Designing a minibinder for a Trp operon repressor

The target is the Trp operon repressor from Brachyspira.

Target sequence: MELLAHILATENNEEFIKKLLTELFTKDEQDMIQQRLRIVTLLRKKMPQYEIAKHLNASLCSITRGAKELKKDDSALAIIVDKYLINDKNFQESLNKSK

Starting binder: NSKSPRELREEFLMNVYLAIMLGEIMARPERENGVSPEERAEAAKLIRKLLRKAEEAAREYEEAAQ

Modelled complex:
């Protein structure tokens, strides 16, 4: 993991890194992870859980899992959402396109 | 209560994915609206933390499989 951490921290080729994601993860895995990111982002934005379920077509179980992840001490997920996802244009567009 | 092998696999995948996604965000050209040097340093620390969490999940998965 140390070599991967160094590559990711120093790599300047966005297209290469995007390609790495498609080679390491199936489409279903990426969709699952993206949906979980959408859920936790809407939770951080204080959207009611019922509305999140309707907006994302997500189960209540998956939403409560996201809330639990955000409550963990030292939550890297919360940091990523607050600093990188809430204001990311591409990610915000994906929030509007969910079923 | 210990995590199931499935939960450990999902935790591993999530942490690796997040680390790579941060790498993608940080790879955007600075001269075109990229991130500050301070943000890059913070992201590098977060990437390492995510990969350490993934490594821990993988180790726990191996222990659960034995």
């Amino acid at each position: 993991m140390e070599l991967l951490a160094h590559i990711l921290a120093t790599e300047n080729n966005e297209e290469f890194i995007k390609k790495l994601l498609t080679e390491l993860f199936t489409k279903d895995e990426q969709d699952m992870i993206q949906q979980r990111l959408r859920i936790v982002t809407l939770l951080r934005k204080k959207m009611p859980q019922y509305e999140i379920a309707k907006h994302l077509n997500a189960s209540l179980c998956s939403i409560t899992r996201g809330a639990k992840e955000l409550k963990k001490d030292d939550s890297a997920l919360a940091i990523i959402v607050d600093k990188y996802l809430i204001n990311d244009k591409n990610f915000q567009e994906s929030l509007n396109k969910s079923k | 209560n210990s995590k199931s092998p499935r939960e450990l696999r999902e935790e591993f995948l999530m942490n690796v994915y997040l680390a790579i996604m941060l790498g993608e965000i940080m790879a955007r050209p600075e001269r075109e609206n990229g991130v500050s040097p301070e943000e890059r340093a913070e992201a590098a620390k977060l990437i390492r933390k995510l990969l350490r969490k993934a490594e821990e999940a993988a180790r726990e998965y191996e222990e659960a499989a034995q």

All structures and binding outcomes here are computational predictions, and none has been measured.

How does the starting binder respond to Arg6Ser + Gly23Ala + Glu24Leu + Arg48Glu? Arg6 has no steady partner, and Gly23 grazes target Leu8 and Ile17. Glu24 lies against target Ile17, Lys18 and the like-charged Glu14, while Arg48 touches target Ala5 and forms a salt bridge with Glu2.

Prediction: The mutant ranks about the same, so the start remains the best design so far. Ala23 rests on target Leu8, and Leu24 keeps its neighbors without the charge conflict, but Glu48 loses the salt bridge. Gains and losses may cancel.

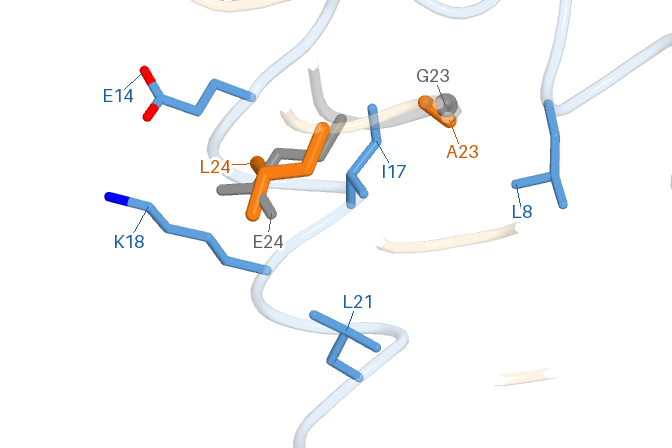
Glu24Leu and Gly23Ala near target Leu8, Glu14, Ile17 and Lys18, with old side chains gray, new ones orange and target residues blue. The close-ups each come from a single predicted structure, whose polar contacts are dashed; only those that persist from model to model count as bonds in the text.

What does Glu24Arg + Ala27Arg + Glu42Gln do? Binder Glu24 meets target Glu14, Ile17 and Lys18, Ala27 sits against target Asn12 and Glu14, and Glu42 just reaches target Lys83.

Prediction: The modelled interface deteriorates sharply, and the changes are dropped. No reliable bound structure emerges. Arginine could complement target Glu14, but two long, positive side chains may crowd this patch or repel Lys18.

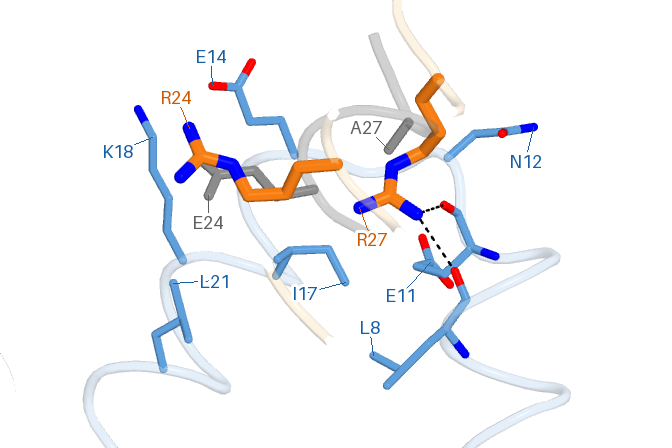
Ala27Arg and Glu24Arg near target Asn12, Glu14 and Lys18.

How does Glu42Asp + Lys49Arg + Leu51Ile fare? In the binder's second helix, Glu42 brushes target Lys83, Lys49 bonds to the side chain and backbone of target Asp74, and Leu51 covers target Met1, Leu4 and Ala5.

Prediction: Computed binding is essentially unchanged, and the mutant is not kept. Asp42 forms a salt bridge with target Lys83, Arg49 adds packing on target Asp74 and Ala76, and Ile51 keeps the same partners. Binder Leu50 loses target Ala76, perhaps offsetting the gains.

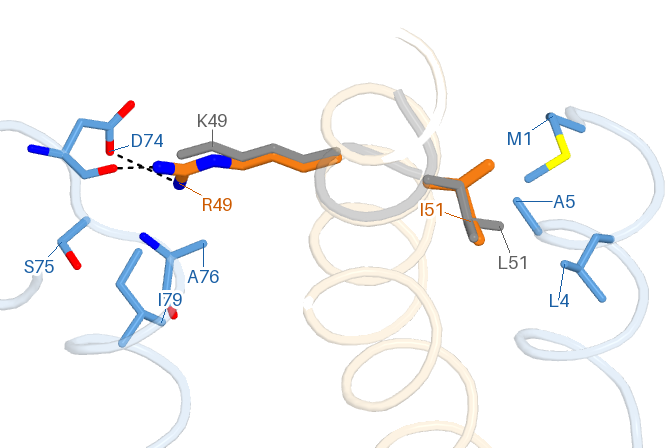
Leu51Ile and Lys49Arg near target Met1, Leu4, Ala5 and Asp74.

What follows from Ile20Phe + Leu22Trp + Arg28Tyr? In the binder's first helix, Ile20 nestles among target Leu8, Leu20 and Leu21, Leu22 touches target Tyr84, and Arg28 forms salt bridges with target Glu14 and Asp88.

Prediction: The mutant ranks far lower and is discarded. Its placement is uncertain, but the rings may be too bulky, and tyrosine cannot replace arginine's charge.

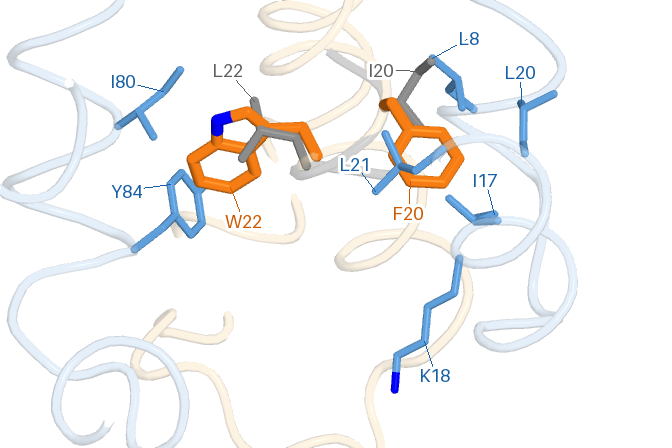
Ile20Phe and Leu22Trp laid onto the earlier design's pose, near target Leu8, Leu21 and Tyr84.

What is the effect of Val16Asn + Gly23Leu + Leu50Ile? Binder Val16 rests on target Phe25, Gly23 skims target Leu8 and Ile17, and Leu50 contacts target Ala76 and Ile80.

Prediction: These changes are predicted to weaken binding greatly and are rejected. There is no dependable complex to inspect. Asparagine would put a polar group against an aromatic ring, and leucine may need more room than position 23 offers.

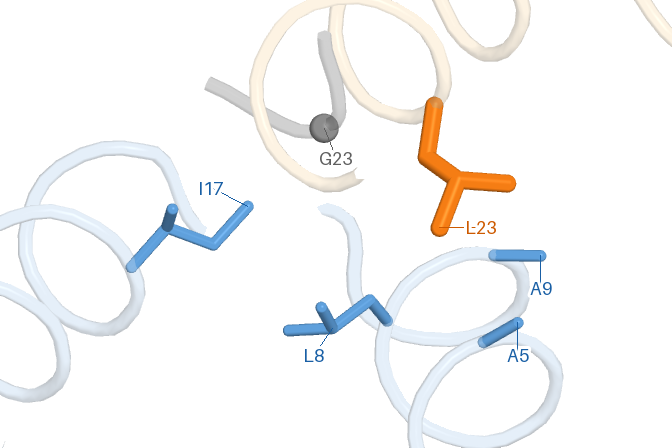
Gly23Leu near target Leu8, Ala9 and Ile17.

Where does Ile20Trp + Ala43Val + Arg48Lys rank? Binder Ile20 touches target Leu8, Leu20 and Leu21, Ala43 grazes target Tyr84, and Arg48 meets target Glu2 and Ala5.

Prediction: It ranks much lower, so the start stays. The binder cannot be placed with confidence. A large ring at position 20 again accompanies a steep fall, suggesting limited space, although neither mutant isolates that change.

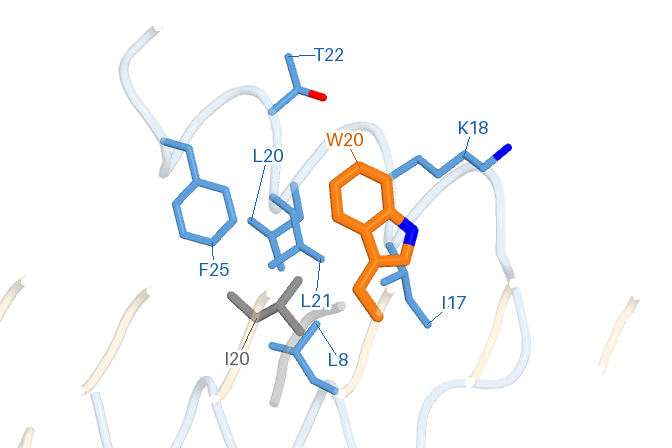
Ile20Trp near target Leu8, Leu20 and Leu21.

What happens with Ala44Val + Leu46Ile + Leu51Met? Binder Ala44 lightly touches target Ala9, Leu46 lies on target Ala76 and Ile80, and Leu51 covers target Met1, Leu4 and Ala5.

Prediction: The modelled interface holds roughly level, and nothing is carried forward. Val44 settles onto target Ala9 and Met51 keeps its partners, but Ile46 retains only target Ile80. Binder Ile20 and Met26 also lose target Leu20 and Tyr84, respectively, so packing seems merely redistributed.

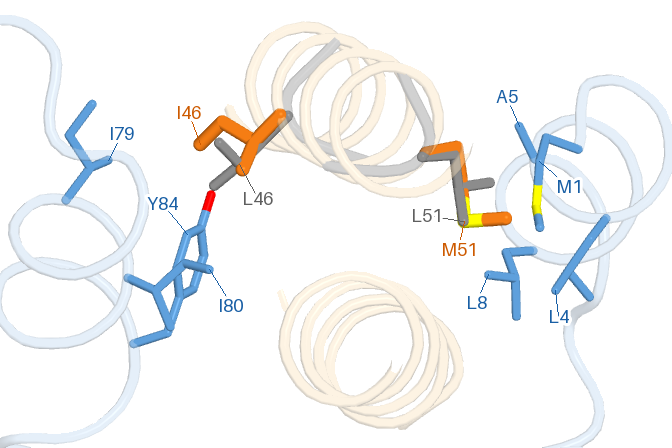
Leu51Met and Leu46Ile near target Met1, Leu4, Ala5 and Ile80.

How does Arg9Ile + Phe12Trp + Leu18Ser + Lys53Asp compare? Binder Arg9 forms a salt bridge with target Glu29, Phe12 touches target Met1, and Leu18 contacts target Leu37 and Ile80. Lys53 has no regular partner.

Prediction: The combination is computed to be highly unfavorable and is dropped. No trustworthy pose results, but losing both a salt bridge and a hydrophobic contact is a plausible cause.

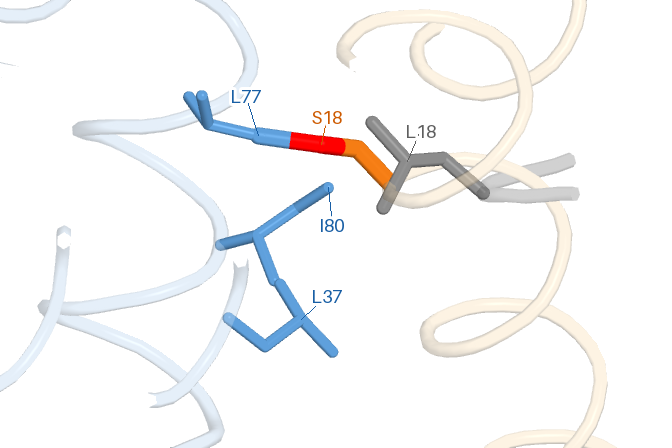
Leu18Ser near target Leu37, Leu77 and Ile80.

What does Asn1Ser + Glu24Ile + Glu30Gln do? Binder Asn1 and Glu30 make no lasting target contact, while Glu24 lies against target Glu14, Ile17 and Lys18.

Prediction: The modelled interface improves, and this becomes the best design so far, with all three changes carried forward. Ile24 keeps the same neighbors, though binder Ile20 loses target Leu20. Relief of repulsion from target Glu14 may help. Leucine offers that relief too, but its benefit in the earlier mutant may be masked by accompanying changes such as Arg48Glu.

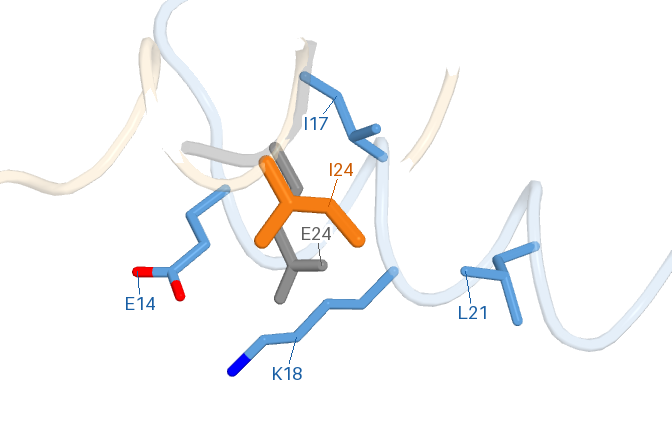
Glu24Ile near target Glu14, Ile17 and Lys18.

How does this new design respond to Leu13Ile + Val16Ala + Glu39Tyr + Leu51Tyr? Binder Leu13 and Val16 share target Phe25, with Leu13 also touching Glu29. Glu39 brushes target Tyr84, and Leu51 covers target Met1, Leu4 and Ala5.

Prediction: Computed binding is far weaker, and the mutant is set aside. Its bound position is unresolved. Alanine may leave a gap beside target Phe25, and tyrosine may overfill position 51, where isoleucine and methionine appear tolerated.

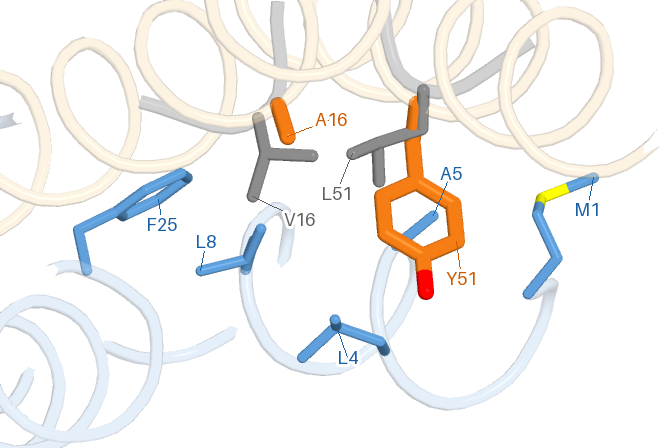
Leu51Tyr and Val16Ala near target Met1, Leu4 and Phe25.

What comes of Glu10Met + Tyr17His + Arg40Pro? Binder Glu10 touches target Met32, and Arg40 skims target Asn12. Tyr17 contacts target Leu21, Phe25, Gln30 and Ile33 and hydrogen-bonds to Gln34.

Prediction: The mutant ranks lower and is not kept. His17 loses target Gln30 and Gln34, and Pro40 has no steady partner. Binder Met10, Met14 and Ile25 gain target Arg36, Leu37 and Asp88, respectively. Histidine's shorter reach may outweigh those gains, and proline may disturb the second helix.

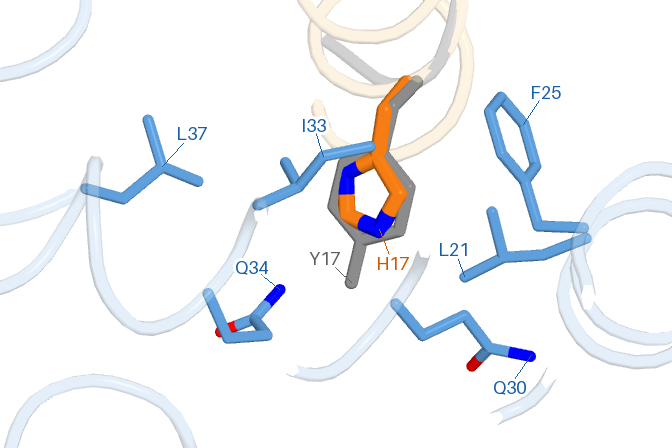
Tyr17His near target Phe25, Gln30, Ile33 and Gln34.

How does Leu13Arg + Ala19Val + Gly23Asn + Arg28Tyr fare? Binder Leu13 lies on target Phe25 and Glu29, Ala19 and Gly23 both graze target Leu8, and Arg28 pairs with target Glu14 and Asp88.

Prediction: The modelled interface deteriorates severely, and the changes are discarded. No convincing complex forms in the model. Possible causes include a charge beside target Phe25, crowding near target Leu8 and the loss of Arg28's salt bridges.

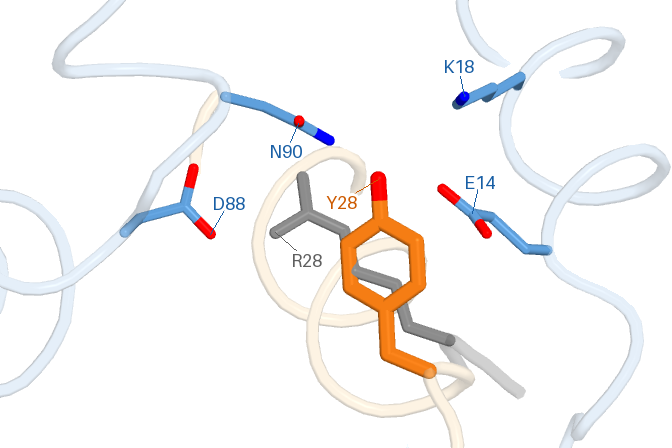
Arg28Tyr laid onto the earlier design's pose, near target Glu14 and Asp88.

What is the effect of Arg9Tyr + Leu22Phe + Leu46Phe? Binder Arg9 pairs with target Glu29, Leu22 rests on target Ile80 and Tyr84, and Leu46 on target Ala76 and Ile80.

Prediction: The set is predicted to weaken binding and is dropped. Tyr9 trades the salt bridge for a hydrogen bond, Phe22 loses steady contact, and Phe46 touches target Ala76 and Ile79. Neither phenylalanine holds target Ile80, suggesting that leucine fits this surface better.

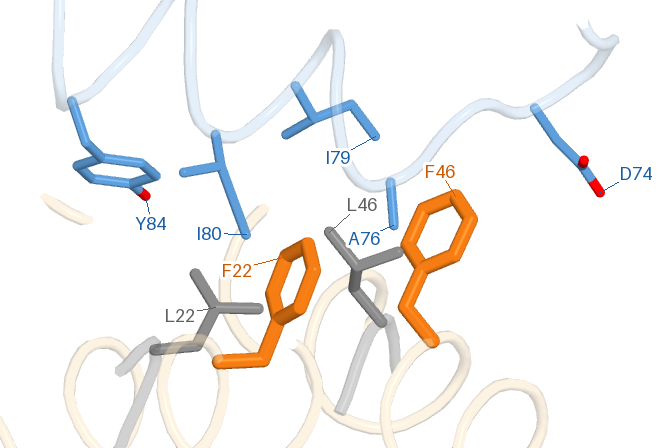
Leu46Phe and Leu22Phe near target Ala76, Ile79, Ile80 and Tyr84.

Where does Val16Ser + Leu18Phe + Arg28Ile rank? Binder Val16 touches target Phe25, Leu18 meets target Leu37 and Ile80, and Arg28 bridges target Glu14 and Asp88.

Prediction: It ranks far lower than the best design so far and is rejected. Its contacts cannot be assigned reliably. Serine offers less hydrophobic surface, phenylalanine adds bulk and isoleucine removes a charge, any of which could contribute.

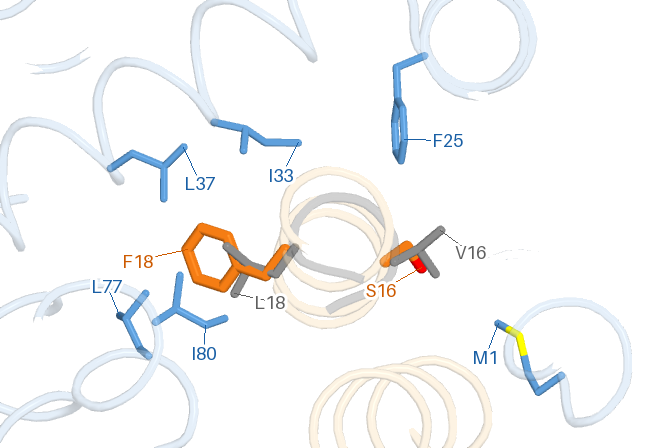
Leu18Phe and Val16Ser near target Phe25, Leu37 and Ile80.

What happens with Ala27Lys + Arg28Asn + Glu32Gln + Ile47Met? Binder Ala27 sits against target Asn12 and Glu14, and Arg28 pairs with target Glu14 and Asp88. Glu32 just reaches target Lys89, and Ile47 contacts target Ala5 and Leu8.

Prediction: The changes are computed to be unfavorable and are not kept. Lys27 hydrogen-bonds to the backbone of target Ala9 and Glu11, but Asn28 has no steady partner, Met47 loses target Ala5, and binder Arg48 parts from target Glu2. The lost salt bridges probably cost more than the new contacts supply.

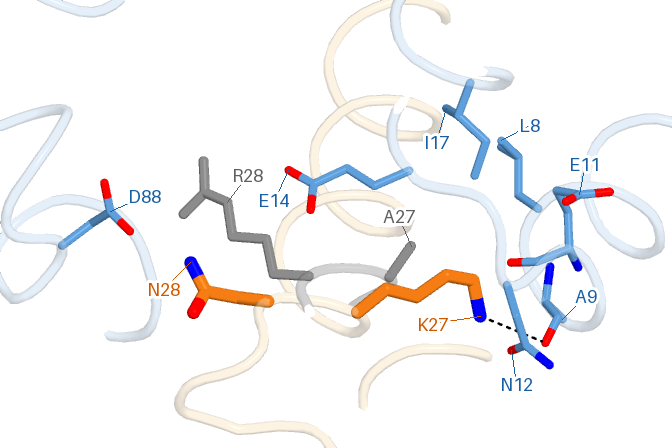
Ala27Lys and Arg28Asn near target Ala9, Glu11, Glu14 and Asp88.

What follows from Ile20Val + Pro29Asn + Lys49Tyr + Tyr61Phe? Binder Ile20 touches target Leu8 and Leu21, and Lys49 only brushes target Asp74 in this design. Pro29 and Tyr61 have no consistent target contact.

Prediction: Computed binding is much stronger, and all four changes are kept. Val20 retains both leucines, and Tyr49 rests on target Ala76. Binder Ile25 gains target Asp88, while binder Arg40 hydrogen-bonds to target Asn12 and the backbone of Ala9. A smaller residue at 20 and the removal of a helical proline may let the binder seat better, but no single change can be credited.

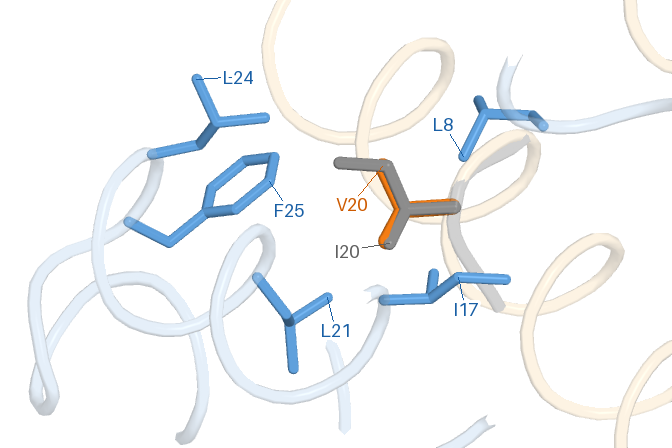
Ile20Val near target Leu8, Ile17 and Leu21.

This mutant is the best design overall and ranks far higher than the start. It carries Asn1Ser + Ile20Val + Glu24Ile + Pro29Asn + Glu30Gln + Lys49Tyr + Tyr61Phe.

Final binder: SSKSPRELREEFLMNVYLAVMLGIIMARNQRENGVSPEERAEAAKLIRYLLRKAEEAAREFEEAAQ

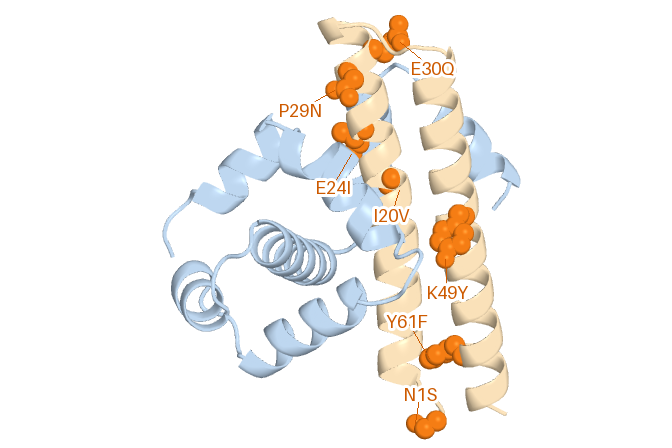
The final complex, with the target pale blue, the binder pale orange and side chains that differ from the start as orange spheres.

The predictions favor a closely fitted hydrophobic face, though each preference is inferred from changes made in groups. On the binder's first helix, Leu13 and Val16 cover target Phe25, Tyr17 combines broad packing with a hydrogen bond to target Gln34, and Leu18 and Leu22 span target Leu37, Ile80 and Tyr84. Position 20 suits valine or isoleucine, position 23 glycine or alanine, and position 24 an uncharged, branched side chain such as isoleucine. The second helix adds medium-sized hydrophobic residues at 46 and 50 against target Ile80, and at 47 and 51 against the target's N-terminal stretch, with room for tyrosine at 49.

Around this face, the predictions favor binder Arg9 opposite target Glu29 and binder Arg28 opposite target Glu14 and Asp88. They argue against removing those charges, putting aromatic rings at binder positions 18, 20, 22, 46 or 51, enlarging 23 beyond alanine, placing long positive side chains at 24 or 27, or making 16 or 18 smaller or polar.